Variants of a nanobody designed against bacterial 5-hydroxyisourate hydrolase

Target, bacterial 5-hydroxyisourate hydrolase: MSLSTHVLDSARGRPAAGVPVRLESRKQDGWVPVAEATTDDDGRVREFVTDGPPEGVHRLVFDTETYFAGTRAFYPEVVVTFQITDAAEHHHVPLLLSPFAYSTYRGS

Starting binder, a nanobody (VHH): QLQLVESGGGLVQAGGSMRLSCAASGSSDVIYEGWHRQAPGKQRELVAAIIGGQLLYDDSVKGRFTISRDNTKNTVYLQMNSLKVEDTAVYYCARVIPSPDPRFYWGQGTQVTVSS

Modelled complex:
Amino acid sequence: MSLSTHVLDSARGRPAAGVPVRLESRKQDGWVPVAEATTDDDGRVREFVTDGPPEGVHRLVFDTETYFAGTRAFYPEVVVTFQITDAAEHHHVPLLLSPFAYSTYRGS
Amino acid sequence: QLQLVESGGGLVQAGGSMRLSCAASGSSDVIYEGWHRQAPGKQRELVAAIIGGQLLYDDSVKGRFTISRDNTKNTVYLQMNSLKVEDTAVYYCARVIPSPDPRFYWGQGTQVTVSS
Repeated sequence: MSLSTHVLDSARGRPAAGVPVRLESRKQDGWVPVAEATTDDDGRVREFVTDGPPEGVHRLVFDTETYFAGTRAFYPEVVVTFQITDAAEHHHVPLLLSPFAYSTYRGS
Repeated sequence: QLQLVESGGGLVQAGGSMRLSCAASGSSDVIYEGWHRQAPGKQRELVAAIIGGQLLYDDSVKGRFTISRDNTKNTVYLQMNSLKVEDTAVYYCARVIPSPDPRFYWGQGTQVTVSS
């Protein structure tokens, strides 16, 4: 199945296009790069890897410093760590983002 | 379908006060509630928001405006004090609810005009 994200810019009230995002998987005691993407004009990465990541612990690293370049912002990056327990499911990780706050939850 | 209806706008003298209301029909769940405004010739911009239970204010209104929520009425308020001519704009409320795929829901807007 797939892993996707949707970034909304809550300060502007619109999708956050052009946010660089990395997918990393936890191995042993470190993080292994798996994929890189940039949110499209709708603020989405529709899938990070073909057939999605396997069961285990993963994280999305949002390069919010690049997105907010030229704006005062508190978060140079946002890291969302999550666990996949059933790799046959679709996993969706929305991010509501502003310069000094964010919120996330598991979508579908 | 979630619908948002703003009210409370109008004409006010500089230095005055006004309270805007945003009533929601439909889902009462929420992960983002905000007030945005659009002045003539400008882009819509954030004024105040409740995100993740925290209050956020644009610097230009901090100390003068207060956002609050009445959970029993599913309504969000913007209390505006010490109003300035530059606060003149159409004010829109916005909401994001926890859904499989989030999006912004917008009201139709209410005009606030601050005269000197």

The site combined strand residues of the target, including His6, Leu8, Arg44, His92 and Leu96, with its Ser10–Arg12 loop and its C-terminal tail, Tyr105–Ser108. The starting binder engaged it mainly through CDR3, with further contacts from CDR1 and the framework. Residues are numbered sequentially along each chain, not by an antibody scheme. All structures and binding effects were computed rather than measured, and may be mistaken. Each mutant was made from and compared with the parent, meaning the best design up to that point.

P102V/F104L was flagged for a large predicted loss of affinity. In the parent, CDR3 Pro102 rested against target Leu8, Pro94 and Tyr105 and hydrogen-bonded through its backbone to His6. Binder Phe104, in the same loop, lay against target Leu8, Asp9, Ser10, Gly13 and Arg14. The mutant could not be placed reliably on the target, so neither change could be singled out.

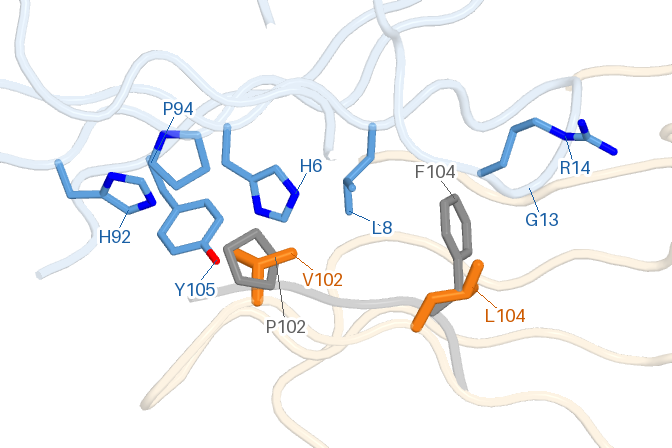
P102V/F104L laid onto the parent's pose, with old side chains gray, new ones orange and target residues, including His6, Leu8 and Tyr105, blue. Dashes in these pictures mark polar contacts in a single prediction; the text goes by what most predictions agree on, which may be fewer bonds.

Predicted affinity after P102A/F104R stood far below that of the parent. Alanine removed the proline ring that constrained CDR3, and arginine put a flexible, charged chain where a phenyl ring had lain beside target Arg14. Charge repulsion may have contributed, but there was no dependable model of the complex to show it.

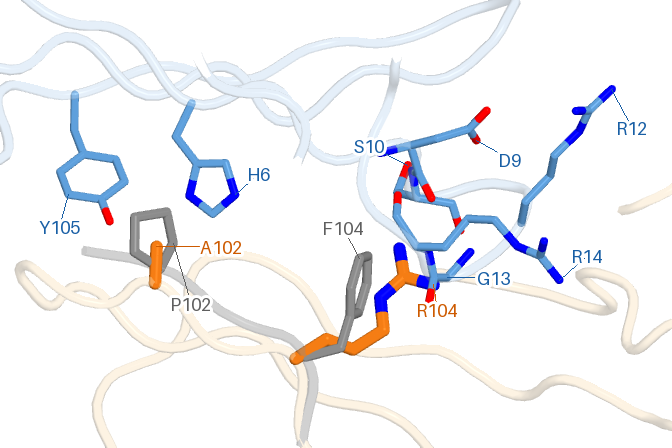
P102A/F104R laid onto the parent's pose, near target His6, Arg12, Arg14 and Tyr105.

With Y32F/F104P on the binder, computed binding was sharply down. Tyr32 in CDR1 had touched target Ser10 and hydrogen-bonded to its backbone. Phenylalanine removed only a hydroxyl there, whereas proline at 104 removed a broadly contacting ring and restricted the backbone. The latter seemed the more disruptive change, although the mutant's binding geometry remained uncertain.

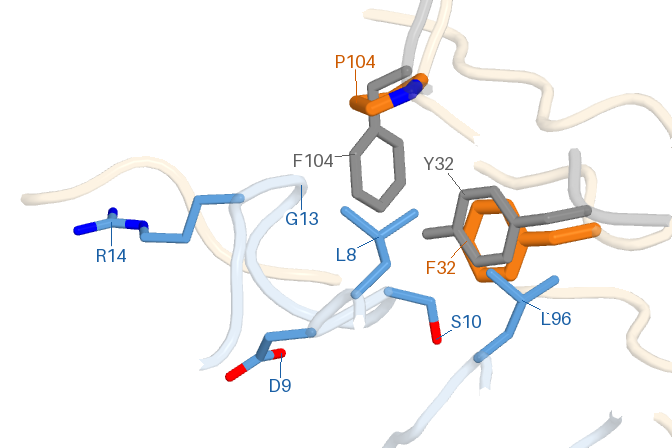
Y32F/F104P with target Leu8, Ser10, Arg14 and Leu96.

P100L/P102S was flagged as having little predicted effect on affinity, and was not kept. In CDR3, Pro100 had shared a backbone hydrogen bond with target Ser108, while Leu100 found no lasting partner. Binder Ser102 gave up the proline's nonpolar contacts but hydrogen-bonded to target His92 and, through its backbone, to His6 and Arg44. These bonds may have offset the losses, which included a salt bridge from binder Asp59 to target Arg72.

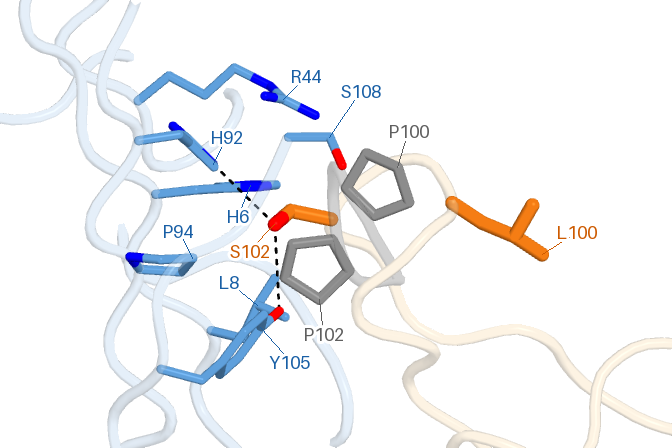
P100L/P102S with target His6, Arg44, His92 and Ser108.

Modelled affinity after Y32F/P100E stood above that of the parent, and this mutant became the new parent. Binder Phe32 stayed against target Ser10 without the tyrosine's hydrogen bond, and framework His36 now bonded to that serine's backbone. Binder Glu100 lay against target Ser108 and made a backbone hydrogen bond to His92, while binder Pro98 gained contact with target Tyr105. The improvement came although binder Asp101 and Pro102 lost hydrogen bonds, and it could not be assigned to either change alone.

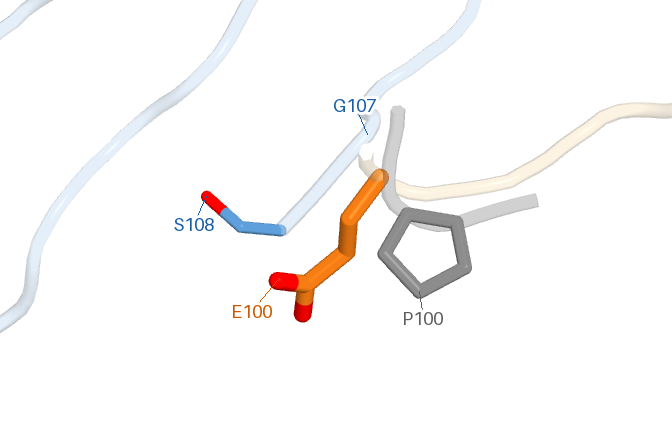
P100E beside target Gly107 and Ser108.

With P98L/F104Y, predicted binding fell far below the parent's. CDR3 Pro98 had rested on target Tyr105, and binder Phe104 on the target's Leu8–Arg14 segment. Tyrosine adds just a hydroxyl, but that group needs both room and a hydrogen-bonding partner when buried. It may have found neither, though the mutant gave no trustworthy complex to inspect.

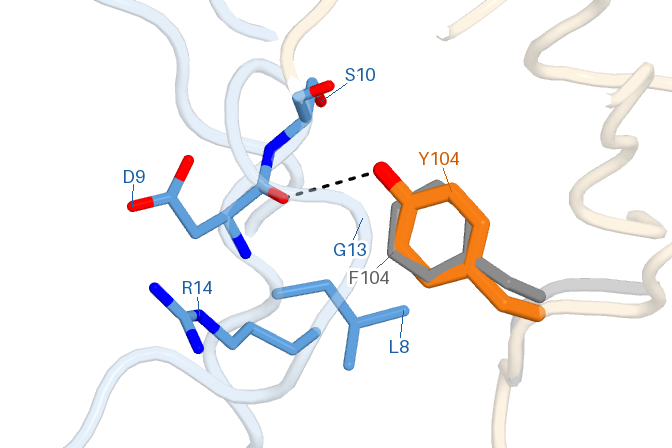
F104Y with target Leu8, Asp9, Ser10, Gly13 and Arg14.

S99L/F104Y was flagged for a steep drop in expected affinity. CDR3 Ser99 had hydrogen-bonded to target Tyr105 through its backbone, which leucine could in principle also do. The mutant had no well-defined placement, and suspicion fell on the tyrosine at 104 that it shared with the preceding mutant.

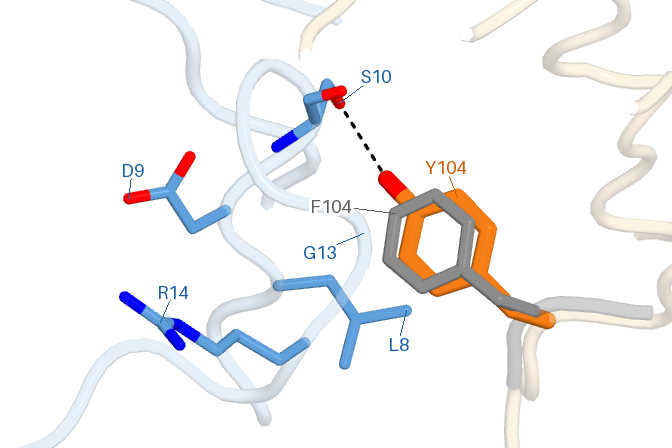
F104Y beside target Leu8–Ser10, Gly13 and Arg14.

After D101N/F104L, computed affinity lay far below the parent's. CDR3 Asp101 had formed a salt bridge with target Arg44, which neutral asparagine cannot reproduce. Leucine at binder position 104 remained hydrophobic but lacked the flat aromatic face. Either loss could have mattered, and the modelled complex was too uncertain to separate them.

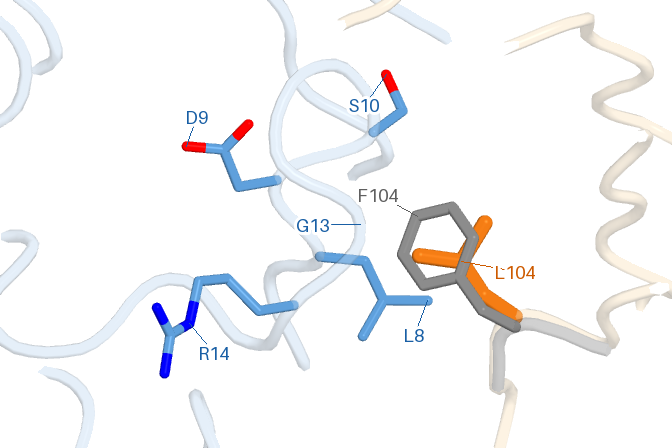
F104L with target Leu8, Asp9, Ser10, Gly13 and Arg14.

P98V/E100S on the binder lowered predicted binding. Val98 kept the proline's contact with target Tyr105, but binder Ser100 only grazed target His92 and Ser108, both of which the glutamate residue had engaged. Binder Val96 also lost contact with target Leu96. The contacts suggested that the shorter residue at 100 was costly, without clearing the change at 98.

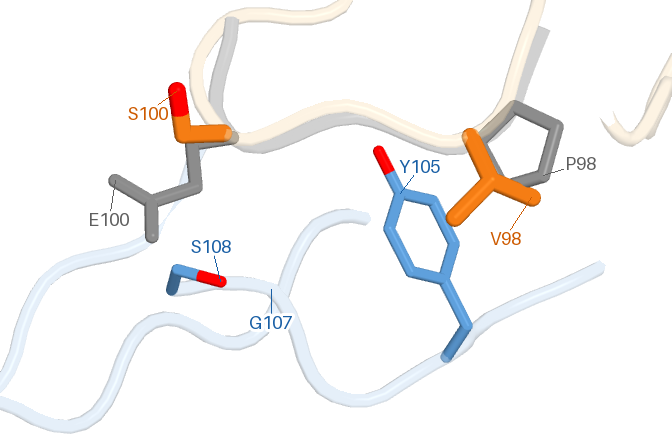
P98V/E100S with target Tyr105, Gly107 and Ser108.

I31R/F32Q was flagged for a predicted loss of affinity. In CDR1, Ile31 had lain against target Leu96, Ser103 and Tyr105, and arginine kept only Leu96 and Tyr105. Binder Gln32 replaced the ring's packing against target Ser10 with a hydrogen bond, and binder Pro98 came away from target Tyr105. This partly hydrophobic patch appeared to be better served by nonpolar side chains.

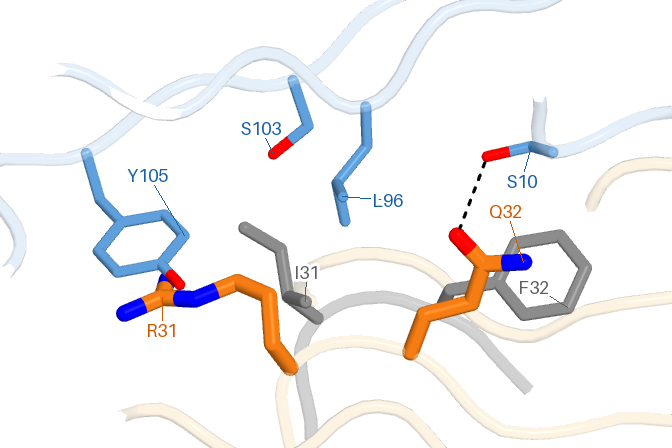
I31R/F32Q with target Ser10, Leu96, Ser103 and Tyr105.

Expected affinity after P98H/F104Y stood far below that of the parent. No reliable complex showed whether binder His98 could take over the proline's contact with target Tyr105. F104Y had now fared equally badly alongside three different changes, which suggested that the surface around target Leu8 and Gly13 did not accommodate the added hydroxyl.

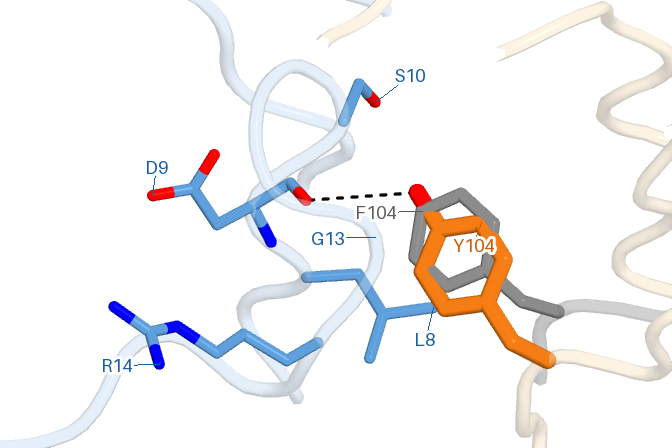
F104Y near target Leu8, Ser10, Gly13 and Arg14.

With I31A/R103S on the binder, modelled binding was down. Ala31 still reached target Tyr105 but no longer Leu96 or Ser103, although binder Ile51 picked up contact with the latter. CDR3 position 103 only brushed target Leu8, whether as arginine or serine. Lost hydrophobic bulk at 31 was the likelier cause, though an effect of R103S on loop shape could not be excluded.

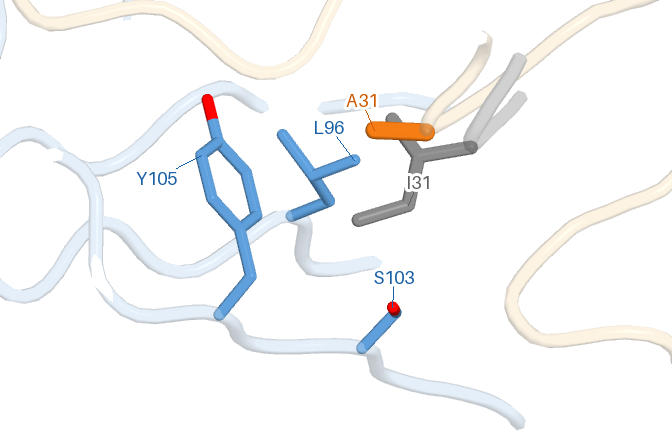
I31A with target Leu96, Ser103 and Tyr105.

L56N/S99I was flagged for a predicted gain in affinity, and both changes were carried forward. CDR2 position 56 was at the fringe of the interface before and after, and binder Ile99 kept the serine's backbone hydrogen bond to target Tyr105, so the changed residues' own contacts did not explain the gain. Elsewhere, binder Ile51 met target Ala101, binder Asp101 regained its bond to target His6, and binder Glu100 reached target Gly107 while losing its bond to His92. The benefit may have come indirectly, through the seating of the loops.

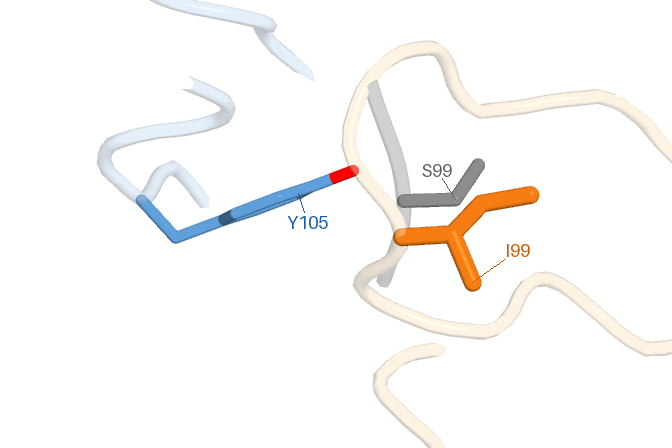
S99I beside target Tyr105.

Computed affinity after V96F/P98V lay far below that of the new parent, with no credible bound arrangement. In CDR3, Val96 had touched target Leu8, and the proline at 98 had touched target Tyr105. Because P98V had earlier appeared in a mutant that kept a defined complex, crowding by the larger ring at 96 was the more plausible cause.

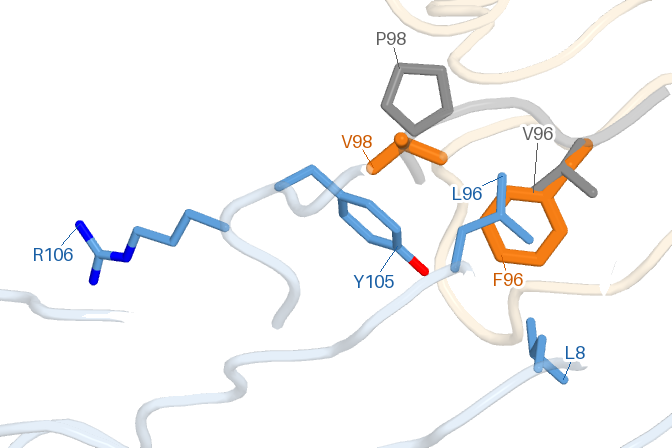
V96F/P98V with target Leu8, Leu96, Tyr105 and Arg106.

With I51M/P98L on the binder, predicted binding was up, and this mutant became the parent. In CDR2, Ile51 had contacted target Ala101, whereas the longer, more flexible methionine also reached Leu96 and Tyr102. Binder Leu98 stayed against target Tyr105, and binder Val96 regained target Leu96. Fuller hydrophobic packing was a reasonable explanation, though the two changes were not separated. The tolerance of leucine at 98 also pointed back to F104Y as the liability in P98L/F104Y.

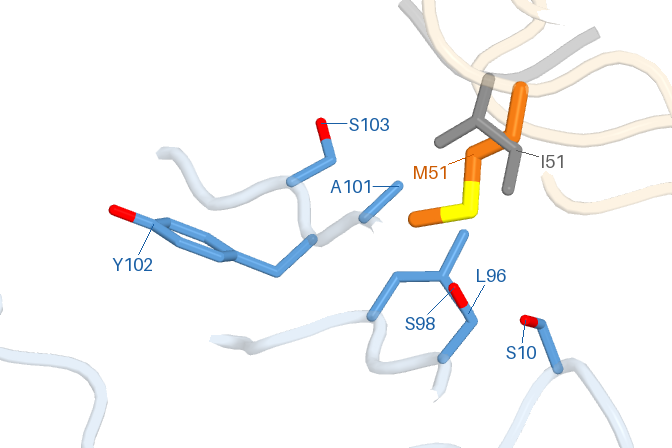
I51M with target Leu96, Ala101, Tyr102 and neighbouring residues.

E100N/P102N was flagged for a large loss of modelled affinity. Binder Glu100 had lain along target Gly107 and Ser108, while asparagine held no stable contact. Binder Asn102 only skimmed target His6, Leu8 and Arg44, giving up the proline's packing and the backbone bond to His6 present in this parent. Binder Phe32 and Val96 also left target Leu96, suggesting that the disturbance spread beyond the changed positions.

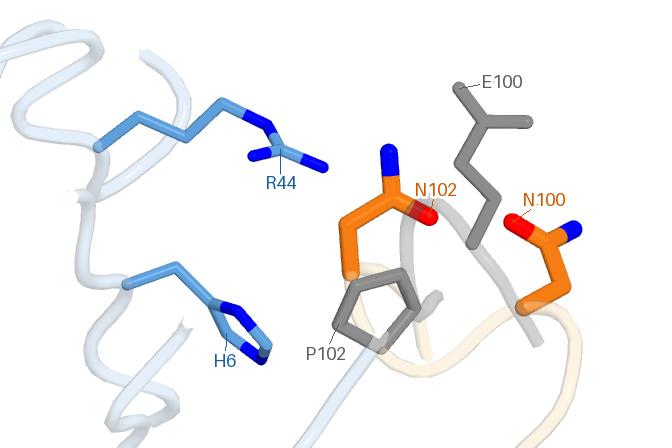
E100N/P102N near target His6 and Arg44, with the parent laid onto the mutant's pose.

Predicted affinity after L98E/P102Q stood far below the parent's. Binder Glu98 still touched target Tyr105, but binder Gln102 exchanged the proline's contacts with target His6, Leu8, Pro94 and Tyr105 for a hydrogen bond to that tyrosine. Binder Ile99 lost its own bond to the same residue. Since serine had been tolerated at 102 in an earlier background, the size of the amide side chains seemed a better explanation than polarity alone.

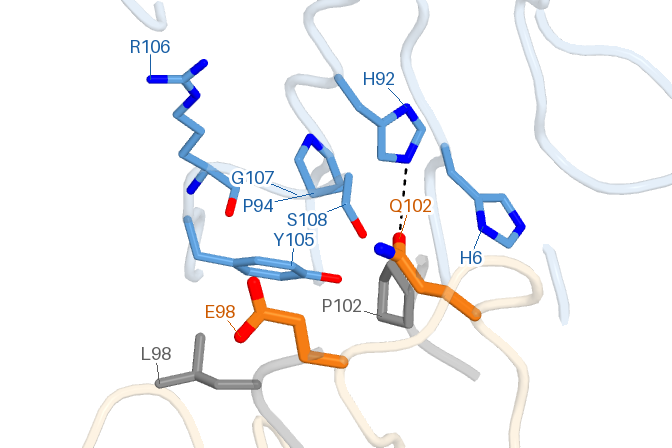
L98E/P102Q with target His6, His92, Pro94 and Tyr105–Ser108.

M51L/E100D on the binder brought computed binding down. Leu51 retained target Leu96 and Ala101 but missed Tyr102. Binder Asp100 gained hydrogen bonds to target Ser108 while losing Gly107. Farther away, framework Gln43 and Leu46 lost their hydrogen bonds to target Arg14 and Ala11, respectively, and binder Phe104 lost target Asp9. Both changes kept the chemical character of the side chain but shortened it, so reach may have mattered at either position.

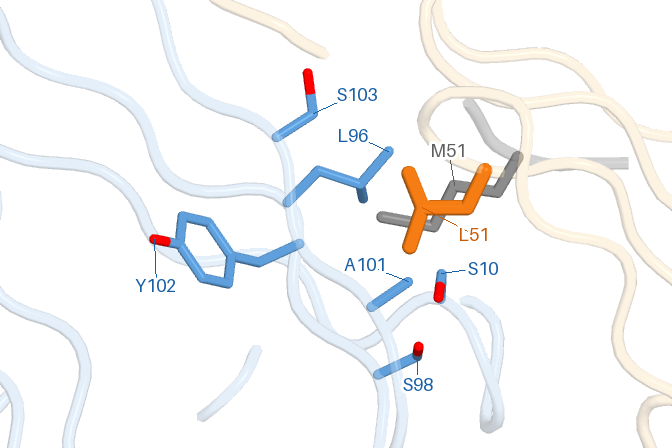
M51L with target Leu96, Ala101, Tyr102 and neighbouring residues.

V96Y/F104M was flagged for a severe predicted loss of affinity. The compact binder Val96, which sat against target Leu96 in this parent, became a bulky aromatic, while the ring at 104 became a flexible chain. The mutant could not be positioned with confidence, as had happened with every other mutant changed at either position.

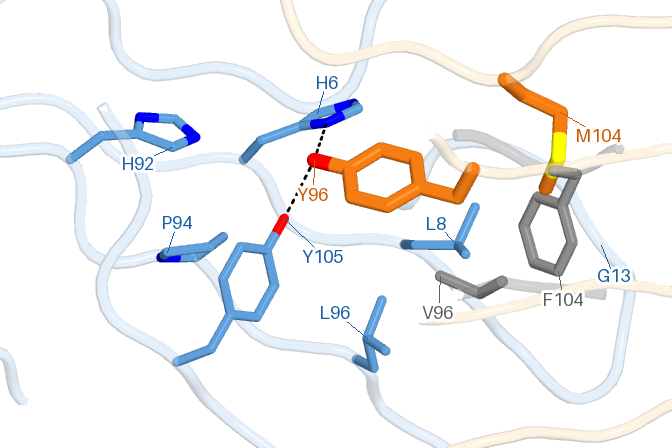
V96Y/F104M with target His6, Leu8, Gly13 and Leu96 among the residues drawn.

The best design overall was the I51M/P98L mutant, which carried Y32F/I51M/L56N/P98L/S99I/P100E relative to the start. Its predicted binding was far better than that of the starting design, and its interface was modelled with confidence.

Final binder: QLQLVESGGGLVQAGGSMRLSCAASGSSDVIFEGWHRQAPGKQRELVAAIMGGQLNYDDSVKGRFTISRDNTKNTVYLQMNSLKVEDTAVYYCARVILIEDPRFYWGQGTQVTVSS

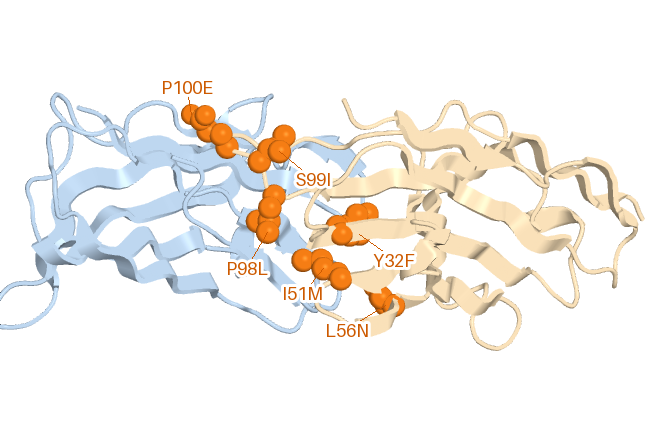
The final complex, with the target pale blue, the binder pale orange and the side chains that differ from the start as orange spheres.

Taken together, the predictions favored an interface carried by CDR3. Binder Phe104 covered target Leu8–Ser10, Gly13 and Arg14, and binder Pro102 fitted against target Leu8, Pro94 and Tyr105. Binder Asp101 supplied a negative charge for target Arg44 and hydrogen bonds to His6 and His92. Along the target's tail, the preferred binder residues were leucine at 98, isoleucine at 99, which bonded through its backbone, and the long glutamate at 100. Around target Leu96, the predictions favored nonpolar binder side chains of suitable size: isoleucine at 31, phenylalanine at 32, a far-reaching methionine at 51 and a compact valine at 96. Framework His36, Gln43, Leu46 and Trp106 completed the contact with the target's Ser10–Arg14 stretch.

On the binder, the predictions disfavored every replacement tried for Phe104, even tyrosine, as well as aromatic rings at 96 and asparagine or glutamine at 102. Mutants that removed the charge at 101, shortened Glu100 or Met51, or put small or polar residues at the CDR1 contacts also fared worse. Because all changes were made in pairs, these preferences for single positions remained inferences.